Side-chain requirements of a nanobody against ribosomal protein bS6

A surface that mixes exposed hydrophobic side chains with charged ones poses a chemical problem: a binder must cover the former without burying the latter unpartnered. The site studied here, on the small ribosomal subunit protein bS6 of Ehrlichia ruminantium, was such a surface. All structures and outcomes were computed, and none was tested by experiment.

Target sequence: MPLYEFTFIAQQGLTQYELEGLVKGLSSLLTKNGAELLKYEYWGLLDFAYAIDKMNKGHYCMMYIRSSSTSMDEFKRKVRLNEDVLRFLCLKRDKLPEGDSLMVQASQA

Starting nanobody: QVQLVESGGGLVQPGGSLRLSCAASRSLSNDYLMGWYRQAPGKERESVASHLGSSNKGYADSVKGRFTISRDNAKNTVYLQMNSLKPEDTAVYYCTTRDPMTGVESWGQGTQVTVSS

Folding the sequences together gives this model.
């Protein structure tokens, strides 16, 4: 089954608790469609190059997902409807990185 | 895409300091992931330091407390300040970026750091 790196930006006003809830909801959505969340990392509050919906910051989050392309397309469709997710980028990858990346941050609400 | 040029490498004695510079061919917004990797002879390349956003930084355990990554947007330059250098830090150091909109990664050609008496 293909491997995807899915990065997304959540709106800056989410508290840590609300962000954790968002992530749990996305993880549940993946498992319901037969996909598997292999890794999640919070990369911190990020300044944008451009304003997104009049916001200039957002919570940058990363997921590695094992999924069929069909399940991934359905996941992306549902994420597009989520008002707390401002933007995402989904890249097909060949392998899961070992260990945590250097960008892992403690949650800061 | 973005071109990166590293400089500041050289030969230094153990306990010494060096500052690496990575000049980007154009201005990069704070949402570019900037990083330093290194590769010693006969070893795999490893991540050393990363910088994202205005203040989010990460370091490999082997360099924590000794290395500092920083960014000067006015000069389109990312720095790696390396203090208390050890022979184990000997490697070619590479600067990297990742575009937040496309995921495209760019790498410099590397700068040699040698820590030897």
């Amino acid at each position: 089954m293909p491997l995807y790196e899915f990065t997304f930006i959540a709106q800056q006003g989410l508290t840590q608790y609300e962000l954790e809830g968002l992530v749990k909801g996305l993880s549940s959505l993946l498992t319901k469609n037969g996909a598997e969340l292999l890794k999640y990392e919070y990369w911190g509050l990020l300044d944008f190059a451009y304003a997104i919906d009049k916001m200039n910051k957002g919570h940058y989050c990363m997921m590695y997902i094992r999924s069929s392309s069909t399940s991934m397309d359905e996941f992306k469709r549902k994420v597009r409807l989520n008002e707390d997710v401002l933007r995402f980028l989904c890249l097909k990858r060949d392998k899961l990185p070992e260990g945590d990346s250097l960008m892992v941050q403690a949650s800061q609400a | 895409q973005v071109q990166l040029v590293e400089s500041g490498g050289g030969l230094v004695q153990p306990g010494g300091s060096l500052r690496l510079s990575c000049a980007a061919s154009r201005s990069l917004s704070n949402d570019y992931l900037m990083g330093w990797y290194r590769q010693a002879p006969g070893k795999e390349r490893e991540s050393v330091a990363s910088h994202l956003g205005s203040s989010n930084k990460g370091y490999a355990d082997s360099v924590k407390g000794r290395f500092t990554i920083s960014r000067d947007n006015a000069k389109n330059t990312v720095y790696l300040q390396m203090n208390s250098l050890k022979p184990e830090d000997t490697a070619v150091y590479y600067c990297t970026t990742r575009d937040p909109m496309t995921g495209v990664e760019s790498w410099g050609q590397g700068t040699q750091v040698t820590v030897s008496s």

Target residues appear in three-letter form and nanobody residues are spelled out, with sequential numbering along each chain. Each mutant was built from, and compared with, the incumbent, the best design up to that point.

The first mutant changed methionine 101, which lay against Arg87 from the CDR3 loop, to isoleucine. Once this mutation was introduced, the predicted interaction strengthened, and the mutant became the incumbent. Isoleucine kept the same partner, leaving no obvious local explanation, although asparagine 56 gained contact with Met103 and a hydrogen bond to Gln105.

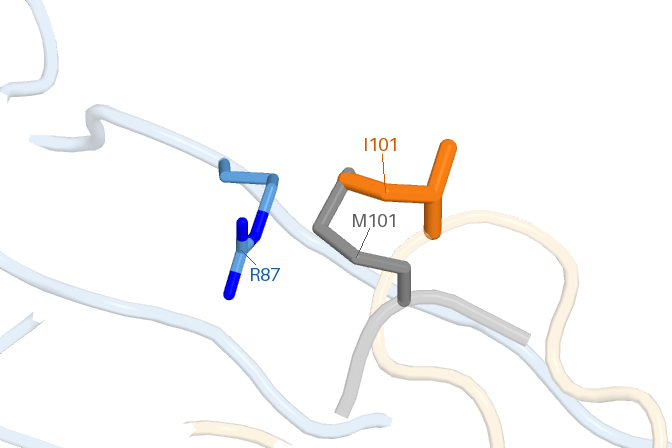
Methionine 101 to isoleucine beside Arg87, with the old side chain gray, the new one orange and the target blue. In every panel, a dashed line is a polar contact in that particular model; the description keeps to bonds found in a majority of the models.

Next came serine 29 to glycine, serine 54 to aspartate and arginine 98 to tyrosine. The serines had respectively grazed Ala49 and hydrogen-bonded to Asp47, while the arginine formed a salt bridge with Glu5. All told, this mutant was predicted to bind far more weakly. No reliable pose emerged, perhaps because the bridge was removed and a carboxylate placed beside Asp47.

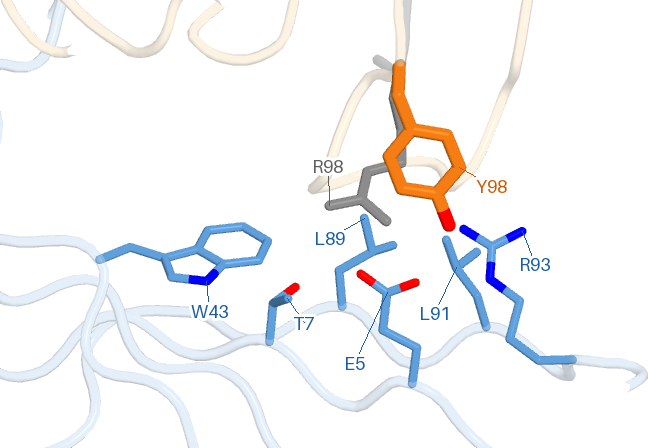
Arginine 98 to tyrosine, overlaid on the incumbent's pose, near Glu5, Leu91 and Arg93.

Another mutant combined serine 50 to valine, serine 54 to glutamine and proline 100 to valine. Serine 50 had rested on Leu102 and Met103, serine 54 had bonded to Asp47, and the proline had skimmed Arg87 and Leu89. The computed verdict was favorable, and all three were retained. In a shifted pose, valine 50 kept its partners, glutamine lay against Asp47 and Ala49, and valine 100 reached Ile9, Arg87, Phe88 and Leu89. Better nonpolar coverage plausibly outweighed the hydrogen bonds lost at positions 54 and 56.

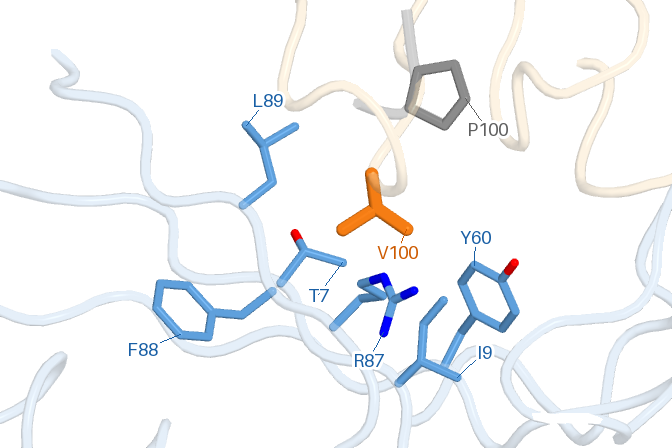
Proline 100 to valine among Ile9, Arg87, Phe88 and Leu89.

Glycine 103 to glutamate and valine 104 to threonine altered two CDR3 residues that only brushed Leu89. Against the incumbent, the computed outcome was positive, and both were carried forward. Glutamate formed a salt bridge with Arg80 while threonine remained peripheral, making the charge pair a likely, though unisolated, contributor.

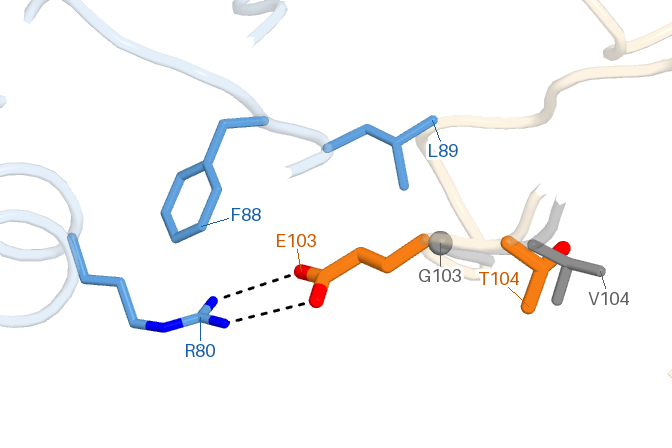
Glycine 103 to glutamate and valine 104 to threonine near Arg80, Phe88 and Leu89.

Asparagine 30, glycine 53 and valine 100 were each changed to aspartate. The first had touched Tyr50, the second marginally Leu46, and the third Ile9 and Arg87. With these mutations, the predicted interaction weakened greatly. No dependable pose was found; stripping water from a carboxylate beside Ile9 may have been costly, even with Arg87 nearby.

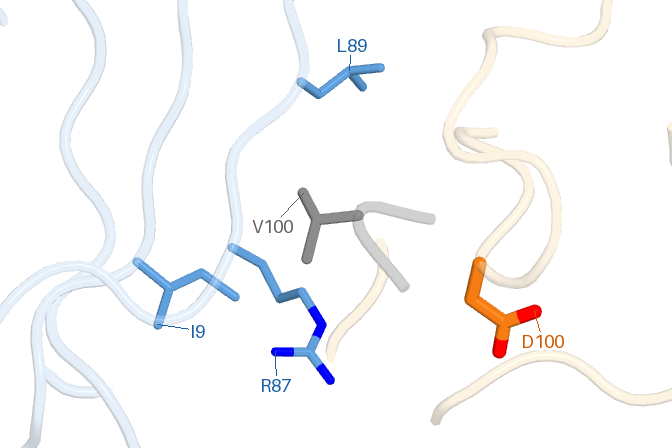
Valine 100 to aspartate, overlaid on the incumbent's pose, near Ile9, Arg87 and Leu89.

The next mutant carried asparagine 56 to aspartate, lysine 57 to arginine and glutamate 105 to lysine. The asparagine had rested on Ala106, the lysine had skirted the target's C-terminal tail, and the glutamate had paired with Arg93. Overall, it was expected to bind far more weakly. It could not be placed confidently, possibly because the charge reversal turned attraction to Arg93 into repulsion.

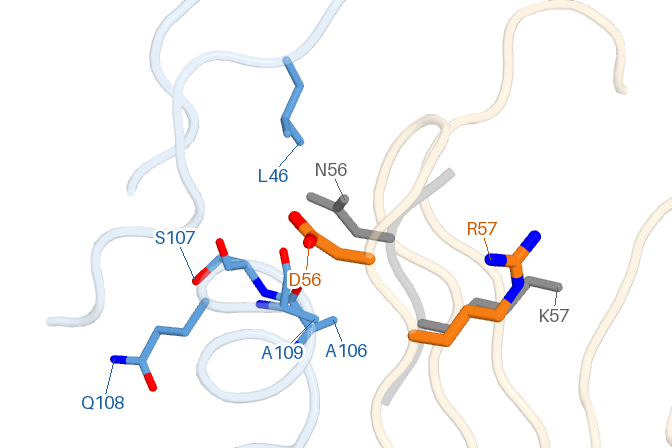
Asparagine 56 to aspartate and lysine 57 to arginine, overlaid on the incumbent's pose, near Leu46 and Ala106.

Tyrosine 32 to leucine was joined by lysine 57 to tryptophan and valine 100 to tryptophan. The CDR1 tyrosine had covered Thr7, Trp43, Tyr60 and Leu89, lysine 57 had grazed the tail, and the valine had met Ile9 and Arg87. The modelled verdict was unfavorable. Leucine moved toward Ile9 and Phe48, and neither tryptophan found new partners, suggesting that the added bulk bought little.

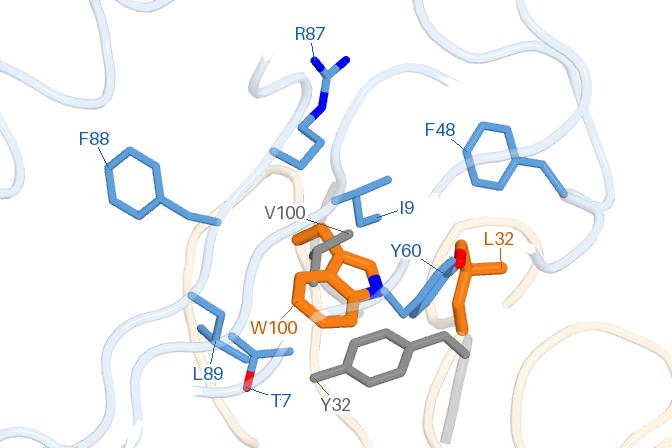
Valine 100 to tryptophan and tyrosine 32 to leucine near Ile9, Phe48, Tyr60 and Arg87.

Asparagine 56 to aspartate recurred with valine 100 to isoleucine and threonine 104 to tyrosine, at positions touching Ala106, Ile9 and Arg87, and marginally Leu89, respectively. Relative to the incumbent, the computed outcome was strongly negative. The pose shifted and isoleucine touched more of the target's strands, so the contacts did not explain the loss. Aspartate 56, shared with an earlier setback, was one suspect.

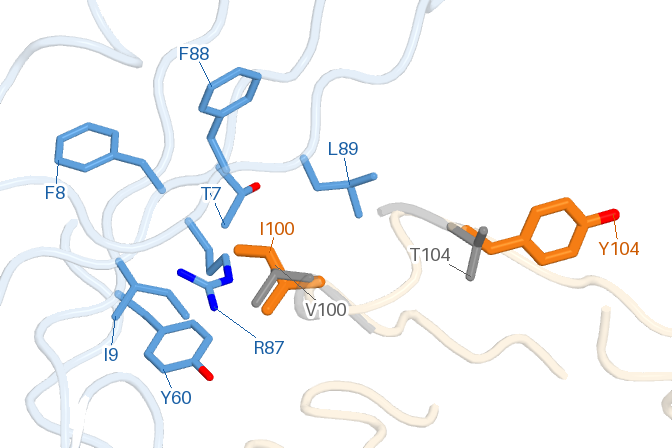
Valine 100 to isoleucine and threonine 104 to tyrosine near Ile9, Phe88 and Leu89.

Tyrosine 32 to threonine, leucine 33 to phenylalanine and aspartate 99 to asparagine followed. The tyrosine had spanned Thr7, Trp43, Tyr60 and Leu89, the leucine had touched Met103, and the aspartate had no steady partner. Once these were introduced, the predicted interaction strengthened, giving a new incumbent. Threonine made no lasting contact and asparagine merely grazed Leu89, but phenylalanine engaged Trp43, Leu46, Tyr60 and Met103, while aspartate 31 settled against Phe48 and Ala49. The ring probably suited this hydrophobic patch better from position 33.

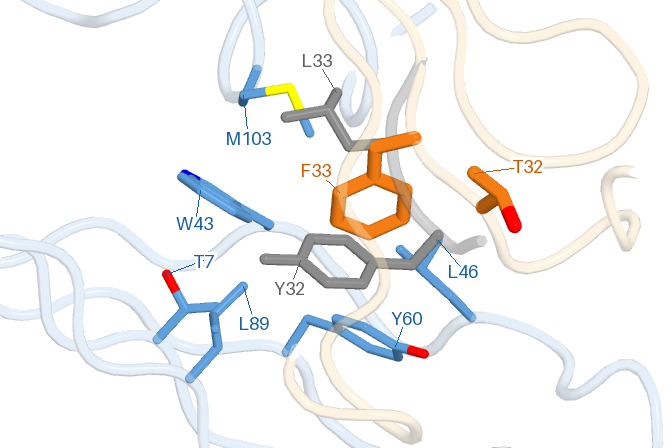
Leucine 33 to phenylalanine and tyrosine 32 to threonine near Trp43, Leu46, Tyr60 and Met103.

A further mutant combined serine 29 to asparagine, aspartate 31 to leucine and lysine 57 to leucine. The serine and lysine were peripheral, whereas the aspartate lay on Phe48 and Ala49 and hydrogen-bonded to the Ala49 backbone. On balance, predicted binding was far weaker. Leucine 31 kept only Phe48, and isoleucine 101 lost its backbone bond to Arg87, suggesting that removing one polar anchor loosened another.

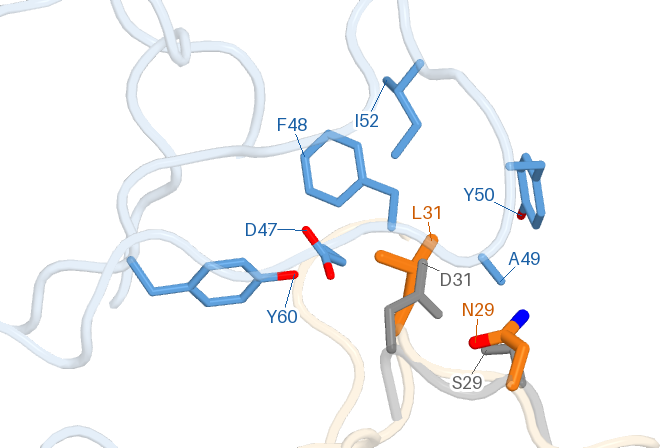
Aspartate 31 to leucine and serine 29 to asparagine near Phe48, Ala49 and Tyr50.

Asparagine 56 to tyrosine, glycine 58 to alanine and glutamate 105 to threonine were then combined. The asparagine had bonded to the Ala106 backbone, the glycine had skimmed Leu102, Gln105 and Ala106, and the glutamate had bridged to Arg93. The computed verdict was strongly unfavorable. No convincing pose remained, plausibly because two polar links were surrendered together.

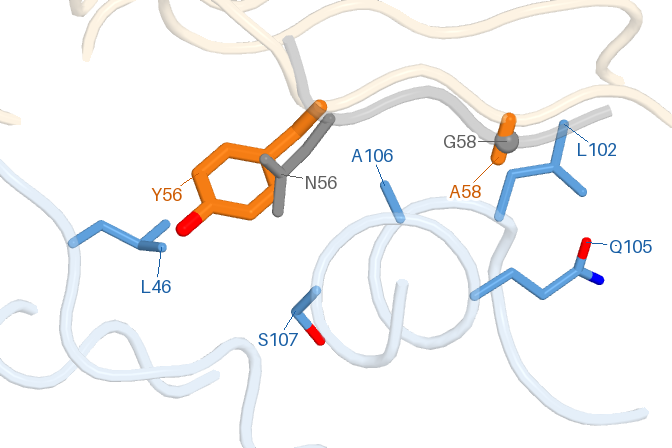
Asparagine 56 to tyrosine and glycine 58 to alanine near Leu102, Gln105 and Ala106.

Leucine 52, seated in CDR2 against Leu46, Met103 and Ala106, was changed to phenylalanine alone. The computed outcome was essentially flat, and the incumbent stood. The ring kept those partners and added Ser107, implying that either hydrophobic side chain could fill this space.

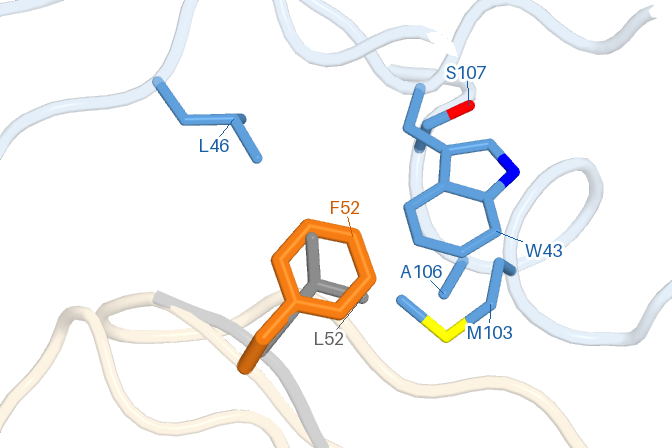
Leucine 52 to phenylalanine among Leu46, Met103, Ala106 and Ser107.

Glycine 58 to aspartate accompanied arginine 98 to tryptophan. The glycine had lain lightly against the target's C-terminal helix, and the arginine had paired with Glu5 while resting on Trp43 and Leu89. With both in place, the predicted interaction weakened sharply. No trustworthy pose resulted; again, an aromatic ring presumably could not replace the charge facing Glu5.

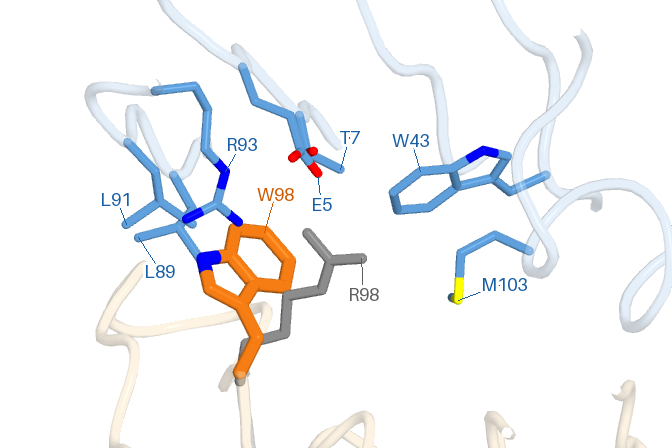
Arginine 98 to tryptophan, overlaid on the incumbent's pose, near Glu5, Trp43 and Leu89.

Glutamate 103 to leucine, threonine 104 to tyrosine and glutamate 105 to glutamine altered the bridges to Arg80 and Arg93 and the slight Leu89 contact between them. All told, the mutant was predicted to bind far more weakly. Leucine found Ile9, Tyr60 and Phe88, and tyrosine met Leu89, but glutamine disengaged and aspartate 31 lost its hold. Extra packing apparently could not offset the lost polar links.

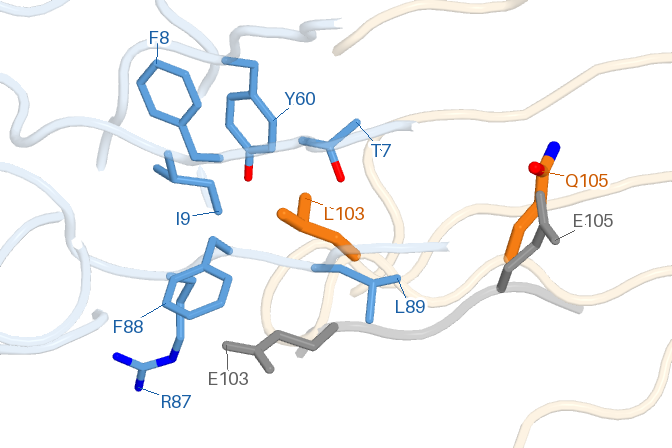
Glutamate 103 to leucine and glutamate 105 to glutamine, with the old binder overlaid on the new pose, near Ile9, Phe88 and Leu89.

Tyrosine 59, whose backbone hydrogen-bonded to Gln105, was changed to glycine. The modelled verdict was unfavorable. The bond survived, although arginine 98 lost contact with Trp43. The cause was unclear, but glycine may have made this stretch too flexible.

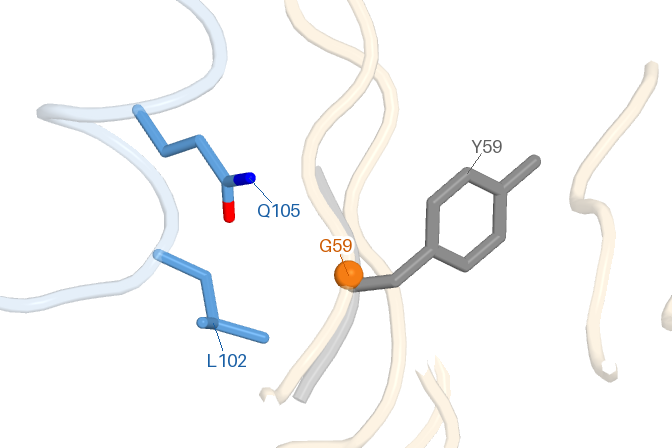
Tyrosine 59 to glycine beside Leu102 and Gln105.

Asparagine 30 to arginine, aspartate 31 to serine and glycine 58 to phenylalanine came next. The asparagine had grazed Ala49, the aspartate had bonded to its backbone, and the glycine had skimmed Leu102. Compared with the incumbent, the computed outcome was negative. Arginine reached Tyr50 and phenylalanine 58 met Leu102 and Met103, but serine lost the bond and phenylalanine 33 left Leu46 and Tyr60. The shifted pose seemingly sacrificed better contacts than it gained.

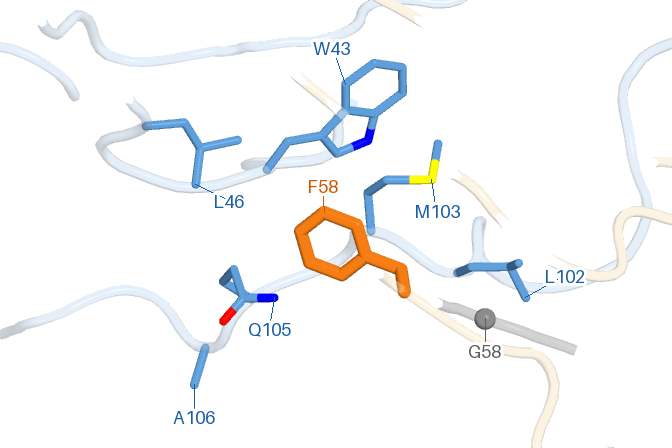
Glycine 58 to phenylalanine near Leu102, Met103 and Ala106.

Lysine 57 to methionine, glutamate 103 to serine and threonine 104 to isoleucine replaced two peripheral residues and the partner of Arg80. Once these were introduced, the predicted interaction persisted nearly unaltered, and the incumbent was kept. Methionine and isoleucine remained peripheral, while serine hydrogen-bonded to the Phe88 backbone, perhaps compensating for a salt bridge that was evidently dispensable here.

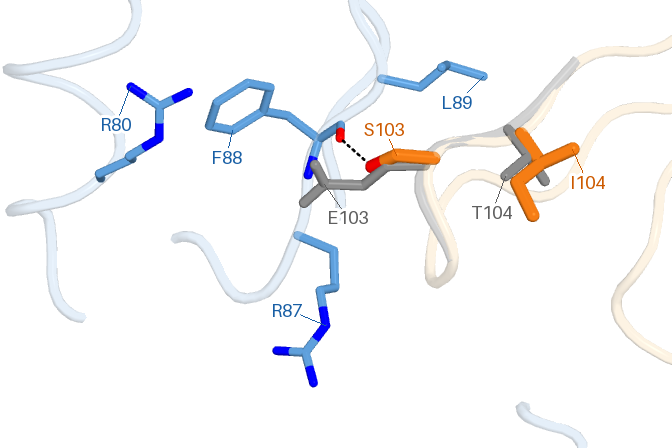
Glutamate 103 to serine and threonine 104 to isoleucine near Arg80, Phe88 and Leu89.

Leucine 52 to tryptophan was combined with valine 100 to tyrosine and threonine 104 to lysine. The leucine had occupied the Leu46 and Met103 patch, the valine the strands around Ile9 and Phe88, and the threonine the edge of Leu89. Overall, predicted binding was weaker. Tryptophan bonded to the Trp43 backbone and tyrosine to Thr7, yet aspartate 31 lost Phe48 and Ala49, possibly displaced by the added bulk.

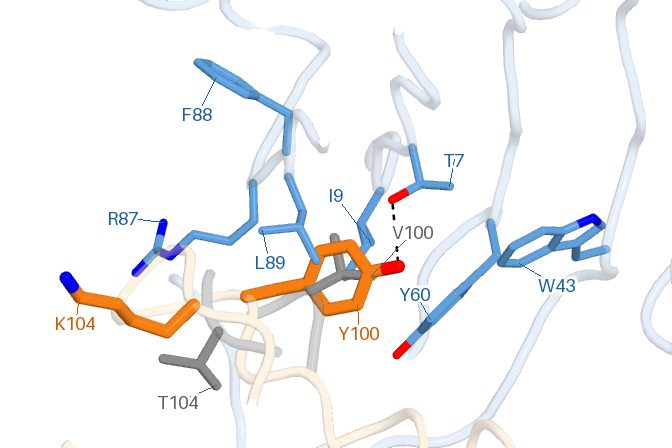
Valine 100 to tyrosine and threonine 104 to lysine near Thr7, Ile9 and Leu89.

Aspartate 31 to glycine, valine 50 to tyrosine and glutamate 105 to arginine altered the partners of Ala49, of Leu102 and Met103, and of Arg93, respectively. The computed verdict was strongly unfavorable. No pose was well defined, and the lost hydrogen bond, crowding or repulsion from Arg93 could each have contributed.

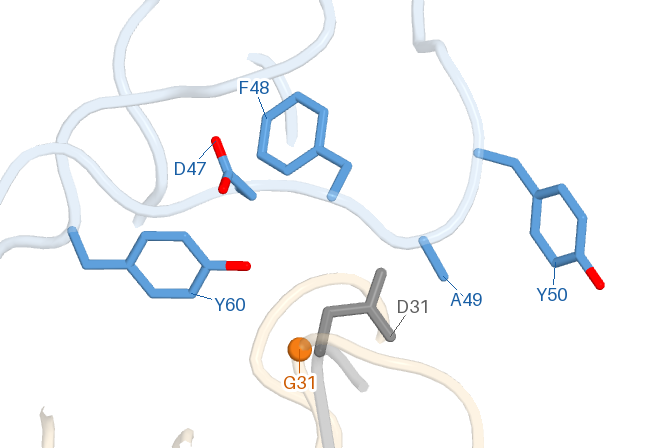
Aspartate 31 to glycine, overlaid on the incumbent's pose, near Phe48, Ala49 and Tyr50.

The best design was therefore the incumbent established by the mutant containing phenylalanine 33. It also carried threonine 32, valine 50, glutamine 54, asparagine 99, valine 100, isoleucine 101, glutamate 103 and threonine 104. Its interface was modelled confidently, and it was predicted to bind far better than the starting nanobody.

Final sequence: QVQLVESGGGLVQPGGSLRLSCAASRSLSNDTFMGWYRQAPGKERESVAVHLGQSNKGYADSVKGRFTISRDNAKNTVYLQMNSLKPEDTAVYYCTTRNVITETESWGQGTQVTVSS

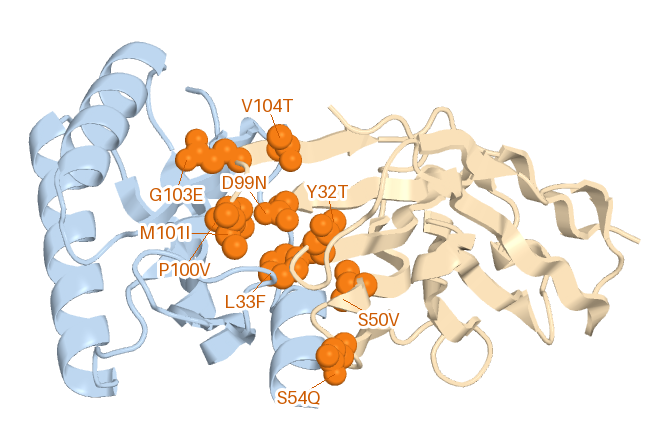
The final complex, with the target pale blue, the binder pale orange and the side chains differing from the start as orange spheres.

Although most mutations were tested only in combination, the predictions favored a hydrophobic center with polar anchors around it. The center comprised an aromatic ring at nanobody position 33 against Trp43, Leu46 and Tyr60, valine at 50 and leucine or phenylalanine at 52 against Met103, and branched aliphatic residues at 100 and 101 against Ile9 and Arg87. The anchors were arginine 98 facing Glu5, glutamate 105 facing Arg93, and aspartate 31 and asparagine 56 bonding to the target's backbone. Position 103 accepted glutamate or serine, while 57 and 104 contributed little contact. The predictions argued against replacing the anchors, placing positive charge beside Arg93, putting aspartate or a large ring at 100, and reducing tyrosine 59 to glycine.